Researcher: The target is a DUF5753 domain-containing protein from Streptomyces: MYVEWRQIHHDGMRRVHERTVPLYHRTRSFRVYASNVMPGMLQTSGYATGLLRSITAFQGTPDDVADAVWARAQRSRVIREGDHRFALVLEETVLYYRVSDDAAMAAQLEHVLSVMGQPNVSLGIIPARARRTVWPLEAFYAFDDQQVAVETLTAEINLTTPGEIRTYLRAFSELSRSAVRGAEARALITKALAALG

The starting design is an 88-residue minibinder: MLTIKERGENLFEDVQNAVNNGLILLEEIEILSDEEEDKKRAKKLKKDLEEIAKEAKKLSKDVTEENIDELEKVFKEDLKIIKKIVLS

Predicted starting complex, target first:
């Protein structure tokens, strides 16, 4: 299902939140590959504000940033609450894209360091020099084996066809094998944090 | 220097992290494998991992100076069992 961002923003971000909460609550295992911006469930309010302001300015959509930030924060509670598991794989470049000011970026990177210590979170970072077996064309969210969400420049695409979902899960498996974790991932995040300034 | 409480919490978190990683991989097998026997095995091994996590949680609630060394042995054995399950 393809839904343009203009239609989503026209309906209001609180309504989008209401439609999304049941999916997040019933999902046991989240798999997220992020190639350009932090996954929504990892975003701090400052980071989300900067990102969403730039999106609304470019798209010409209504300025509902405060509501959108609130909605994202409410959805992100699942990372700390409930019985959910998270496998998050980030391209190293995600740590460096300046979507908000230095203070907001620093707070965002500190938040990632905090969250990756949680027992229910597996955070991997693909080093910029890693050899690739999959061409990472888009970022995506997989909700168990039931749904995949893809965010494009103009739209959100929601996939529920089992064959397509299996393909994204195979891609996630390949991308995950290219990632580093634990101390190596912390070192990459700390390096990005030190580069701010 | 860690307190006995901090030692116990770190050991439990290590077990939980290992279980979480194992469950993610076994779920991939359960979803992606074309072989029904692989799916059944993955489902059984997920249950084994969940039992390990459940028992480790119970032990982590009662950490004392008298039992911390024994608990370390138990949790290290749990990590070996989890690694074997995941690599199999």
């Amino acid at each position: 299902m393809y839904v343009e961002w203009r239609q989503i923003h026209h309906d209001g971000m609180r309504r989008v939140h209401e439609r999304t909460v049941p999916l997040y609550h019933r999902t046991r295992s989240f798999r997220v590959y992020a190639s350009n911006v932090m996954p929504g469930m990892l975003q701090t309010s400052g980071y989300a504000t900067g990102l969403l302001r730039s999106i609304t300015a470019f798209q010409g959509t209504p300025d509902d940033v405060a509501d959108a930030v609130w909605a994202r924060a409410q959805r992100s509670r699942v990372i700390r609450e409930g019985d959910h598991r998270f496998a998050l794989v980030l391209e190293e470049t995600v740590l460096y894209y300046r979507v908000s000011d230095d203070a907001a970026m620093a707070a965002q990177l500190e938040h990632v360091l905090s969250v990756m210590g949680q027992p229910n979170v597996s955070l991997g970072i693909i080093p910029a020099r890693a050899r690739r077996t999959v061409w990472p064309l888009e970022a995506f969210y997989a909700f168990d084996d039931q749904q995949v969400a893809v965010e494009t420049l103009t739209a959100e695409i929601n996939l529920t066809t089992p064959g397509e979902i299996r393909t994204y899960l195979r891609a996630f498996s390949e991308l995950s094998r290219s990632a580093v974790r634990g101390a190596e991932a912390r070192a990459l995040i700390t390096k990005a944090l030190a580069a701010l300034g | 220097m860690l307190t006995i409480k901090e030692r116990g919490e770190n050991l439990f978190e290590d077990v939980q992290n290992a279980v979480n990683n194992g469950l993610i991989l076994l779920e991939e097998i359960e979803i992606l494998s074309d072989e029904e026997e692989d799916k059944k095995r993955a489902k059984k091994l997920k249950k084994d991992l969940e039992e390990i996590a459940k028992e480790a949680k119970k032990l982590s609630k009662d950490v004392t100076e008298e039992n911390i060394d024994e608990l370390e042995k138990v949790f290290k054995e749990d990590l070996k069992i989890i690694k074997k399950i995941v690599l199999s």

What is the site like?

Modeller: It spans target strands carrying R31, R85 and S122, loops around P119 and R181, and helices carrying R166, S176 and R186. The starting design has no reliable placement on it. All structures and outcomes here are computed, with no experiment behind them.

Researcher: The first candidate changes the binder's first helix: N to Y at position 17, E to W at 27, E to S at 28 and I to M at 31. How does it fare?

Modeller: It scores below the start, which remains the running best. Neither has a dependable pose, so contacts cannot explain the difference.

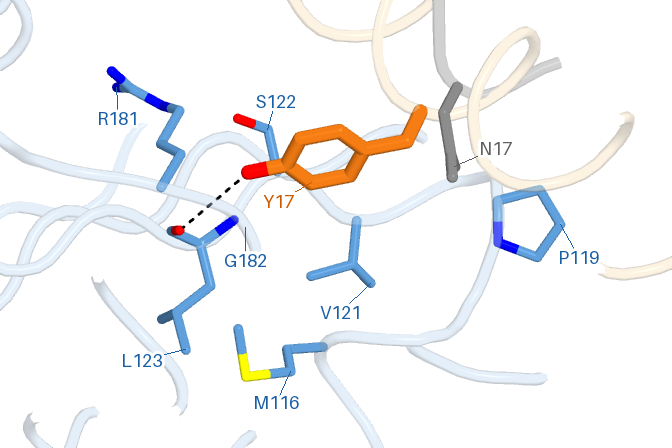
N to Y at position 17 near target S122 and R181, with the old side chain gray, the new orange and target residues blue. In every panel, a dashed line is a polar contact in that particular model; the description keeps to bonds found in a majority of the models.

Researcher: What about I to T at position 24 and E to T at 28?

Modeller: That pair is far superior by the score and becomes the running best. The binder now settles into a defined pose. Its T24 lies against target R31 and A87, with a backbone hydrogen bond to R31, while its T28 hydrogen-bonds to R31 and touches target L169. Threonine's hydroxyl and methyl plausibly suit this mixed polar and oily patch.

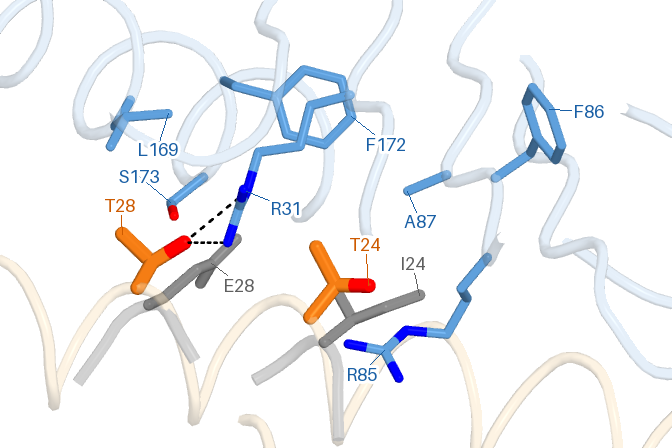
I to T at position 24 and E to T at 28, near target R31, A87 and L169.

Researcher: Next come E to M at position 13, N to F at 21, T to I at 24 and E to N at 37.

Modeller: These are predicted to weaken binding and are dropped. The binder's N21 hydrogen-bonds to target S176 and R181; phenylalanine rests against both but cannot form those bonds, a possible cause. Binder I24 adds contact with target R85, M13 still meets target G117, and position 37 stays off the interface.

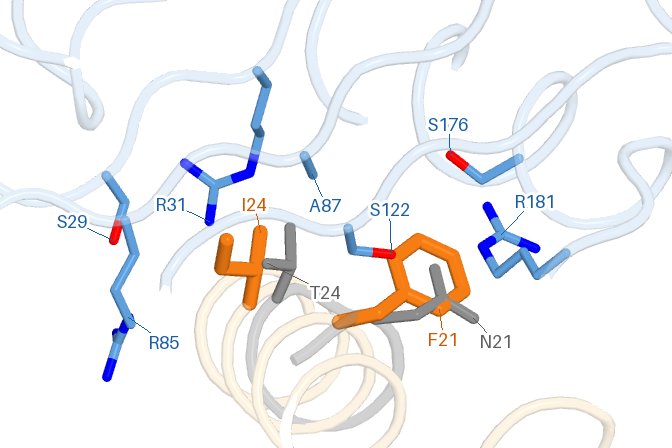
T to I at position 24 and N to F at 21, near target R31, R85, S176 and R181.

Researcher: And E to Q at position 13, T to I at 24, T to D at 28 and V to I at 86?

Modeller: This candidate scores far below the running best. Binder D28 gains a salt bridge to target R31 and a hydrogen bond to S173, but leaves L169. Binder position 24 loses its backbone bond to R31, and N17 and N20 lose bonds to target S122 and P119. The helix may sit differently, at a cost the new bonds do not cover.

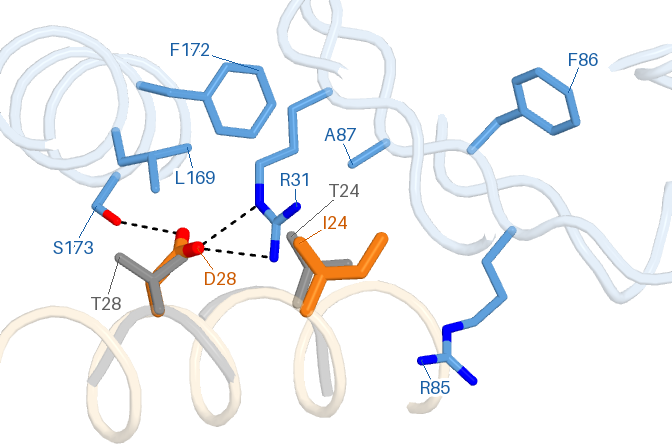
T to I at position 24 and T to D at 28, near target R31, L169 and S173.

Researcher: How about G to A at position 8 and L to I at 23?

Modeller: The score is essentially unchanged, and neither is kept. Binder position 8 has no lasting target contact, and either oily side chain at 23 only grazes target R85.

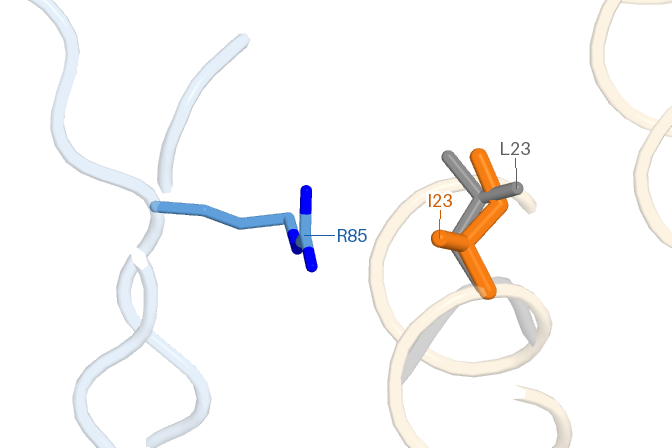
L to I at position 23, beside target R85.

Researcher: What follows from E to Y at position 13, N to E at 21, T to A at 24 and N to D at 67?

Modeller: Predicted binding weakens greatly. Binder E21 forms a salt bridge with target R181 but gives up asparagine's hydrogen bonds. Alanine at 24 keeps the backbone bond yet seems too small to cover target R31 and A87, and binder N20 comes away from target R85. Contacts at 13 and 67 are unaltered.

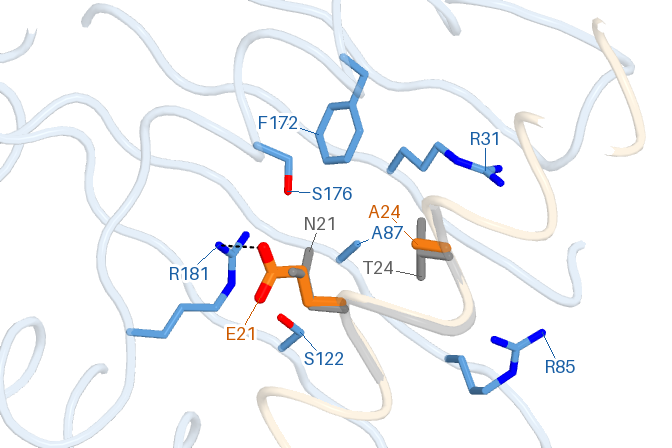
N to E at position 21 and T to A at 24, near target R31, A87, S176 and R181.

Researcher: Take N to E at position 17, N to D at 20, N to S at 21 and T to D at 24.

Modeller: The result is far inferior by the score, despite salt bridges from binder E17 to target R181 and D24 to R31. Binder position 17 loses its backbone bond to target S122, position 20 its bond to the P119 backbone, and position 21 its bonds to S176 and R181. Asparagine can donate a hydrogen bond to a backbone carbonyl, whereas a charged carboxylate cannot, which may explain the loss at 20.

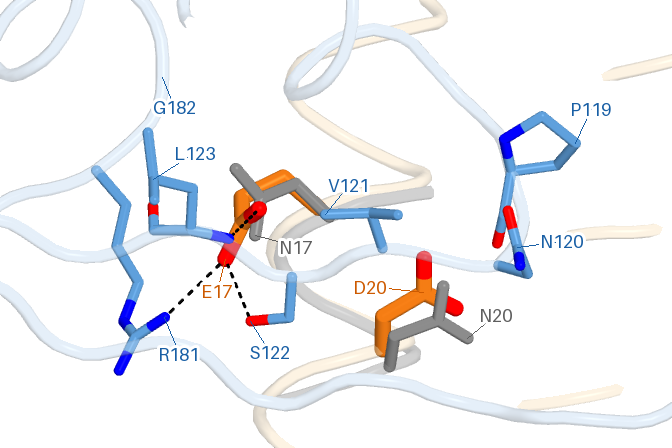
N to E at position 17 and N to D at 20, near target P119, S122 and R181.

Researcher: And Q to E at position 16, N to E at 17, N to S at 20 and N to A at 21?

Modeller: This also falls far below the running best. Binder E16 still lies on target P119, and E17 again gains the R181 salt bridge while losing the backbone bond to S122. Binder S20 hardly reaches the target, and A21 makes no hydrogen bonds. The asparagines' reach and amide groups appear to matter.

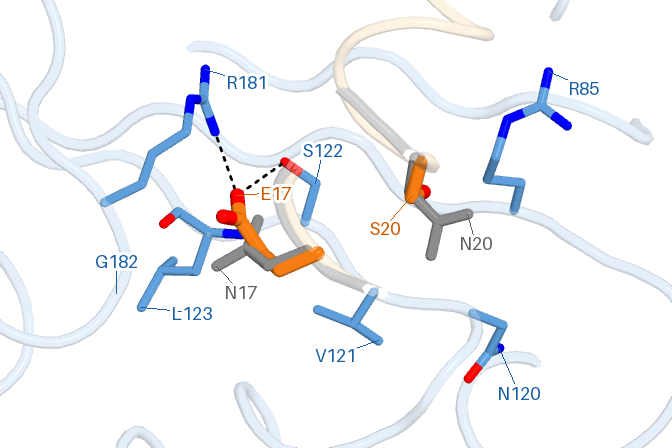
N to E at position 17 and N to S at 20, near target R85, S122 and R181.

Researcher: What of E to A at position 13, L to M at 25, E to S at 27 and L to I at 32?

Modeller: It scores about level, so the running best stands. Binder S27 loses glutamate's salt bridge to target R85, while M25 extends beyond target S173 to R177; these may offset each other. Binder A13 still meets target G117, and I32 still meets R166 and R170.

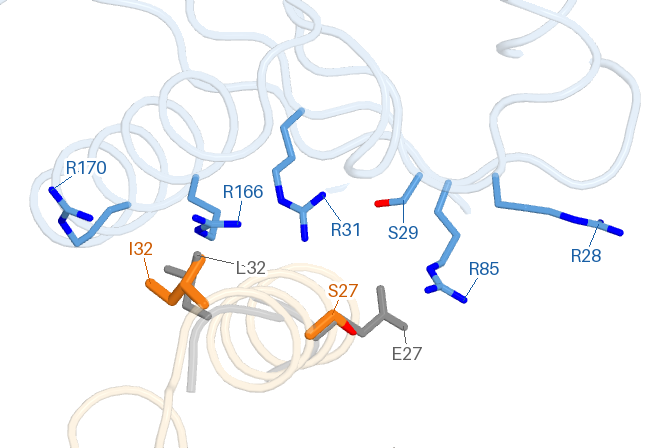
L to I at position 32 and E to S at 27, near target R31, R85, R166 and R170.

Researcher: Now N to L at position 10, A to Y at 18, T to I at 24 and K to D at 83.

Modeller: Together they are predicted to strengthen binding, and all are carried into the new running best. Binder Y18 reaches target R181, where alanine makes no steady contact, and I24 adds R85 to its contacts with R31 and A87. Rings and oily side chains can lie along arginine, a plausible benefit. Binder N20 gains a bond to the target's V121 backbone, and E27 one to S29. Binder L10 meets target R186 as asparagine does, and D83 is off the interface. No single replacement can be credited.

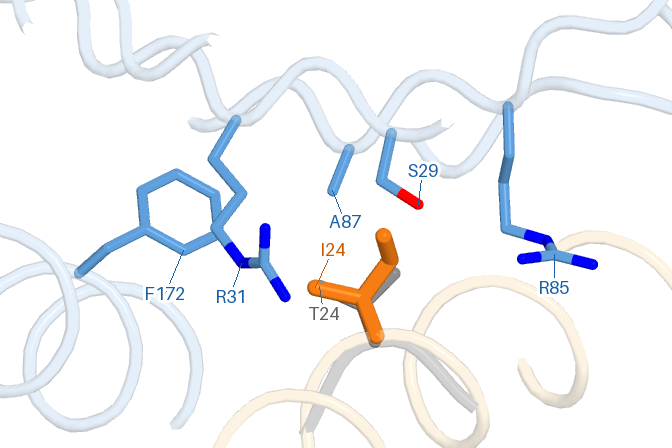
T to I at position 24, near target R31, R85 and A87.

Researcher: How do E to W at position 27 and L to Y at 32 compare?

Modeller: They are far inferior by the score, and the pose becomes uncertain. In the running best, binder E27 bonds to target S29 and forms a salt bridge with R31, while L32 sits against R166 and R170. Tryptophan removes that charge, and either ring may be too bulky.

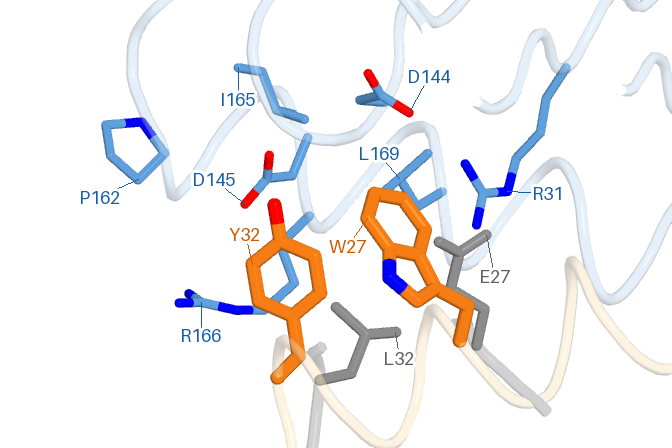
L to Y at position 32 and E to W at 27, near target R31, D145 and R166.

Researcher: And L to I at position 23 with E to K at 51?

Modeller: Predicted binding stays much the same, and neither is adopted. Isoleucine rests on target R85 as leucine does, and position 51, in the binder's second helix, makes no steady target contact. Binder N20 adds a hydrogen bond to R85 without evident benefit.

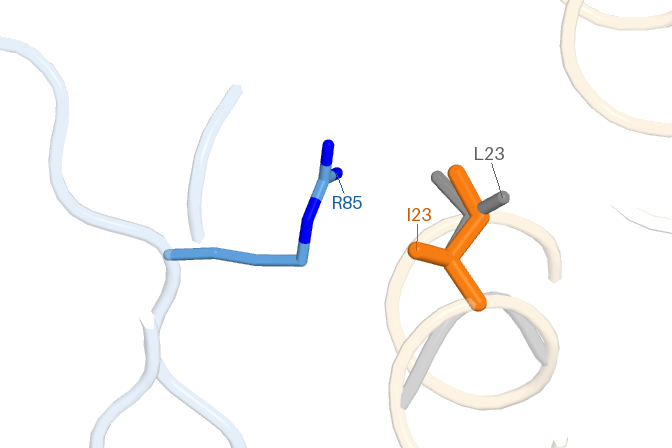
L to I at position 23, next to target R85.

Researcher: Consider D to E at position 14, N to Q at 21, L to F at 23 and L to Q at 25.

Modeller: That candidate scores far below the running best. Binder E14 loses aspartate's salt bridge to target R186 and its contact with G182. Binder Q21 loses the bonds to target S176 and R181, and N17 detaches from S122. Binder F23 stays on target R85 and Q25 bonds to S173. The replacements at 14 and 21 each add just one methylene, suggesting that length matters alongside chemistry.

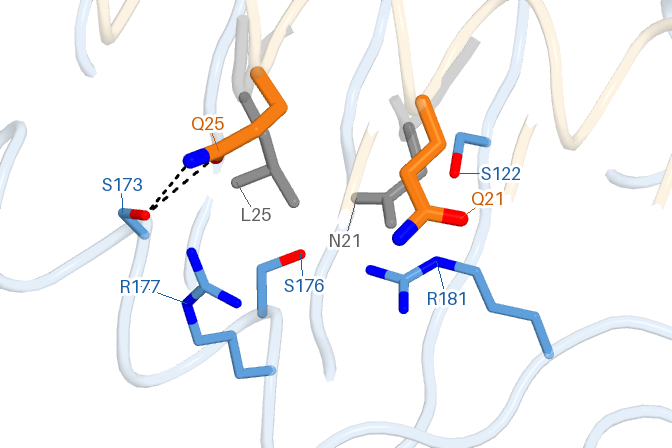
N to Q at position 21 and L to Q at 25, near target S173, S176 and R181.

Researcher: What about E to D at position 13, Q to P at 16, L to D at 23 and E to R at 27?

Modeller: Binding is predicted to weaken sharply, and no trustworthy pose remains. Proline may disrupt the helix where binder Q16 meets target P119, aspartate removes an oily contact with R85, and arginine at 27 could repel target R31. These remain inferences.

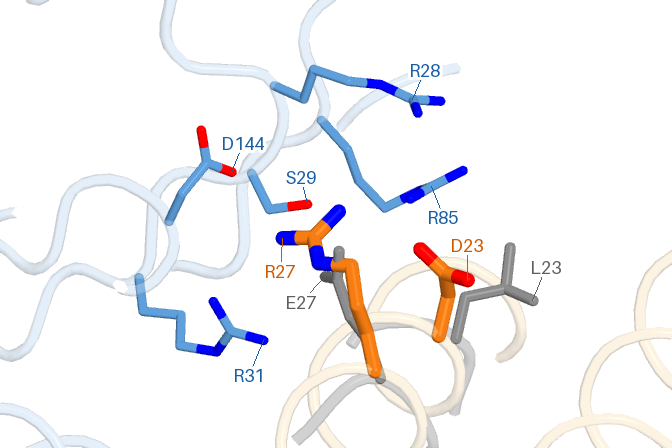
E to R at position 27 and L to D at 23, laid onto the earlier design's pose near target R31 and R85.

Researcher: And L to H at position 26 with S to K at 60?

Modeller: The pair is inferior by the score. Neither position holds a target contact before or after, though binder L32 loses its backbone bond to target R166. An effect on the binder's own fold is possible, but the contacts leave the cause unclear.

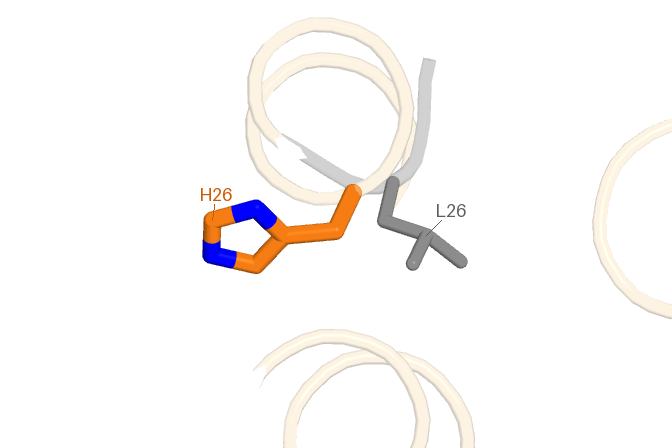
L to H at position 26, with no target residue close enough to draw.

Researcher: How do L to F at position 10 and Y to I at 18 fare?

Modeller: They score below the running best. Binder F10 still meets target R186 and I18 still meets R181, so the contacts do not explain it. Tyrosine's flat ring may suit R181 better, but that replacement is not isolated.

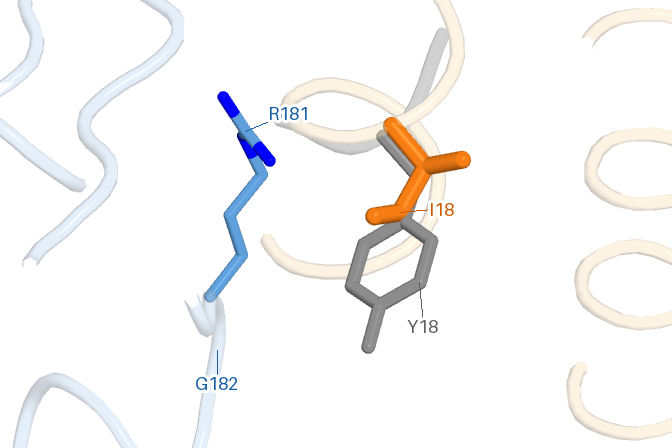
Y to I at position 18, near target R181 and G182.

Researcher: Which design is best overall, and what does this target want?

Modeller: The best has L10, Y18, T28 and D83 in place of the starting residues. It scores far above the start, with a confidently predicted interface: MLTIKERGELLFEDVQNYVNNGLILLETIEILSDEEEDKKRAKKLKKDLEEIAKEAKKLSKDVTEENIDELEKVFKEDLKIIDKIVLS

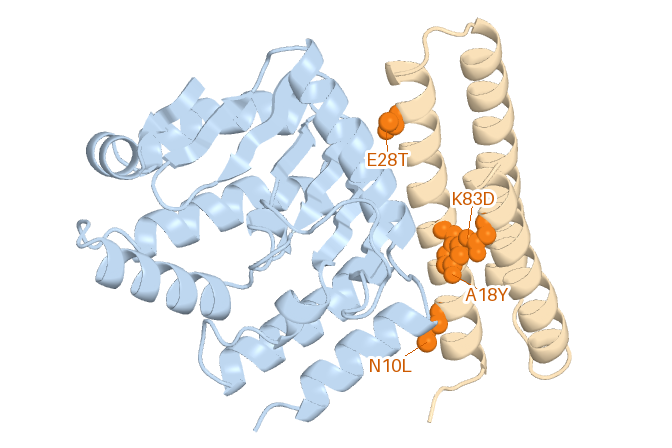
The final complex, target pale blue and binder pale orange, with side chains that differ from the start as orange spheres.

Modeller: The predictions favor a binder whose first helix carries the interface. At its centre they favor asparagines: N17 bonding to target S122 and L123, N20 to the P119 and V121 backbone, and N21 to S176 and R181. Around target R31, they favor binder I24 for packing, E27 for charge and T28 for a hydrogen bond beside L169. Binder D14 pairs with target R186, while L10, Y18 and L32 lie against target arginines. Positions 13 and 23 tolerate some variation.

Since the replacements come in groups, individual preferences are tentative. The predictions discourage trading the asparagines' hydrogen bonds for salt bridges, lengthening positions 14 and 21, and placing large rings at 27 and 32, positive charge at 27 or proline within the binding helix.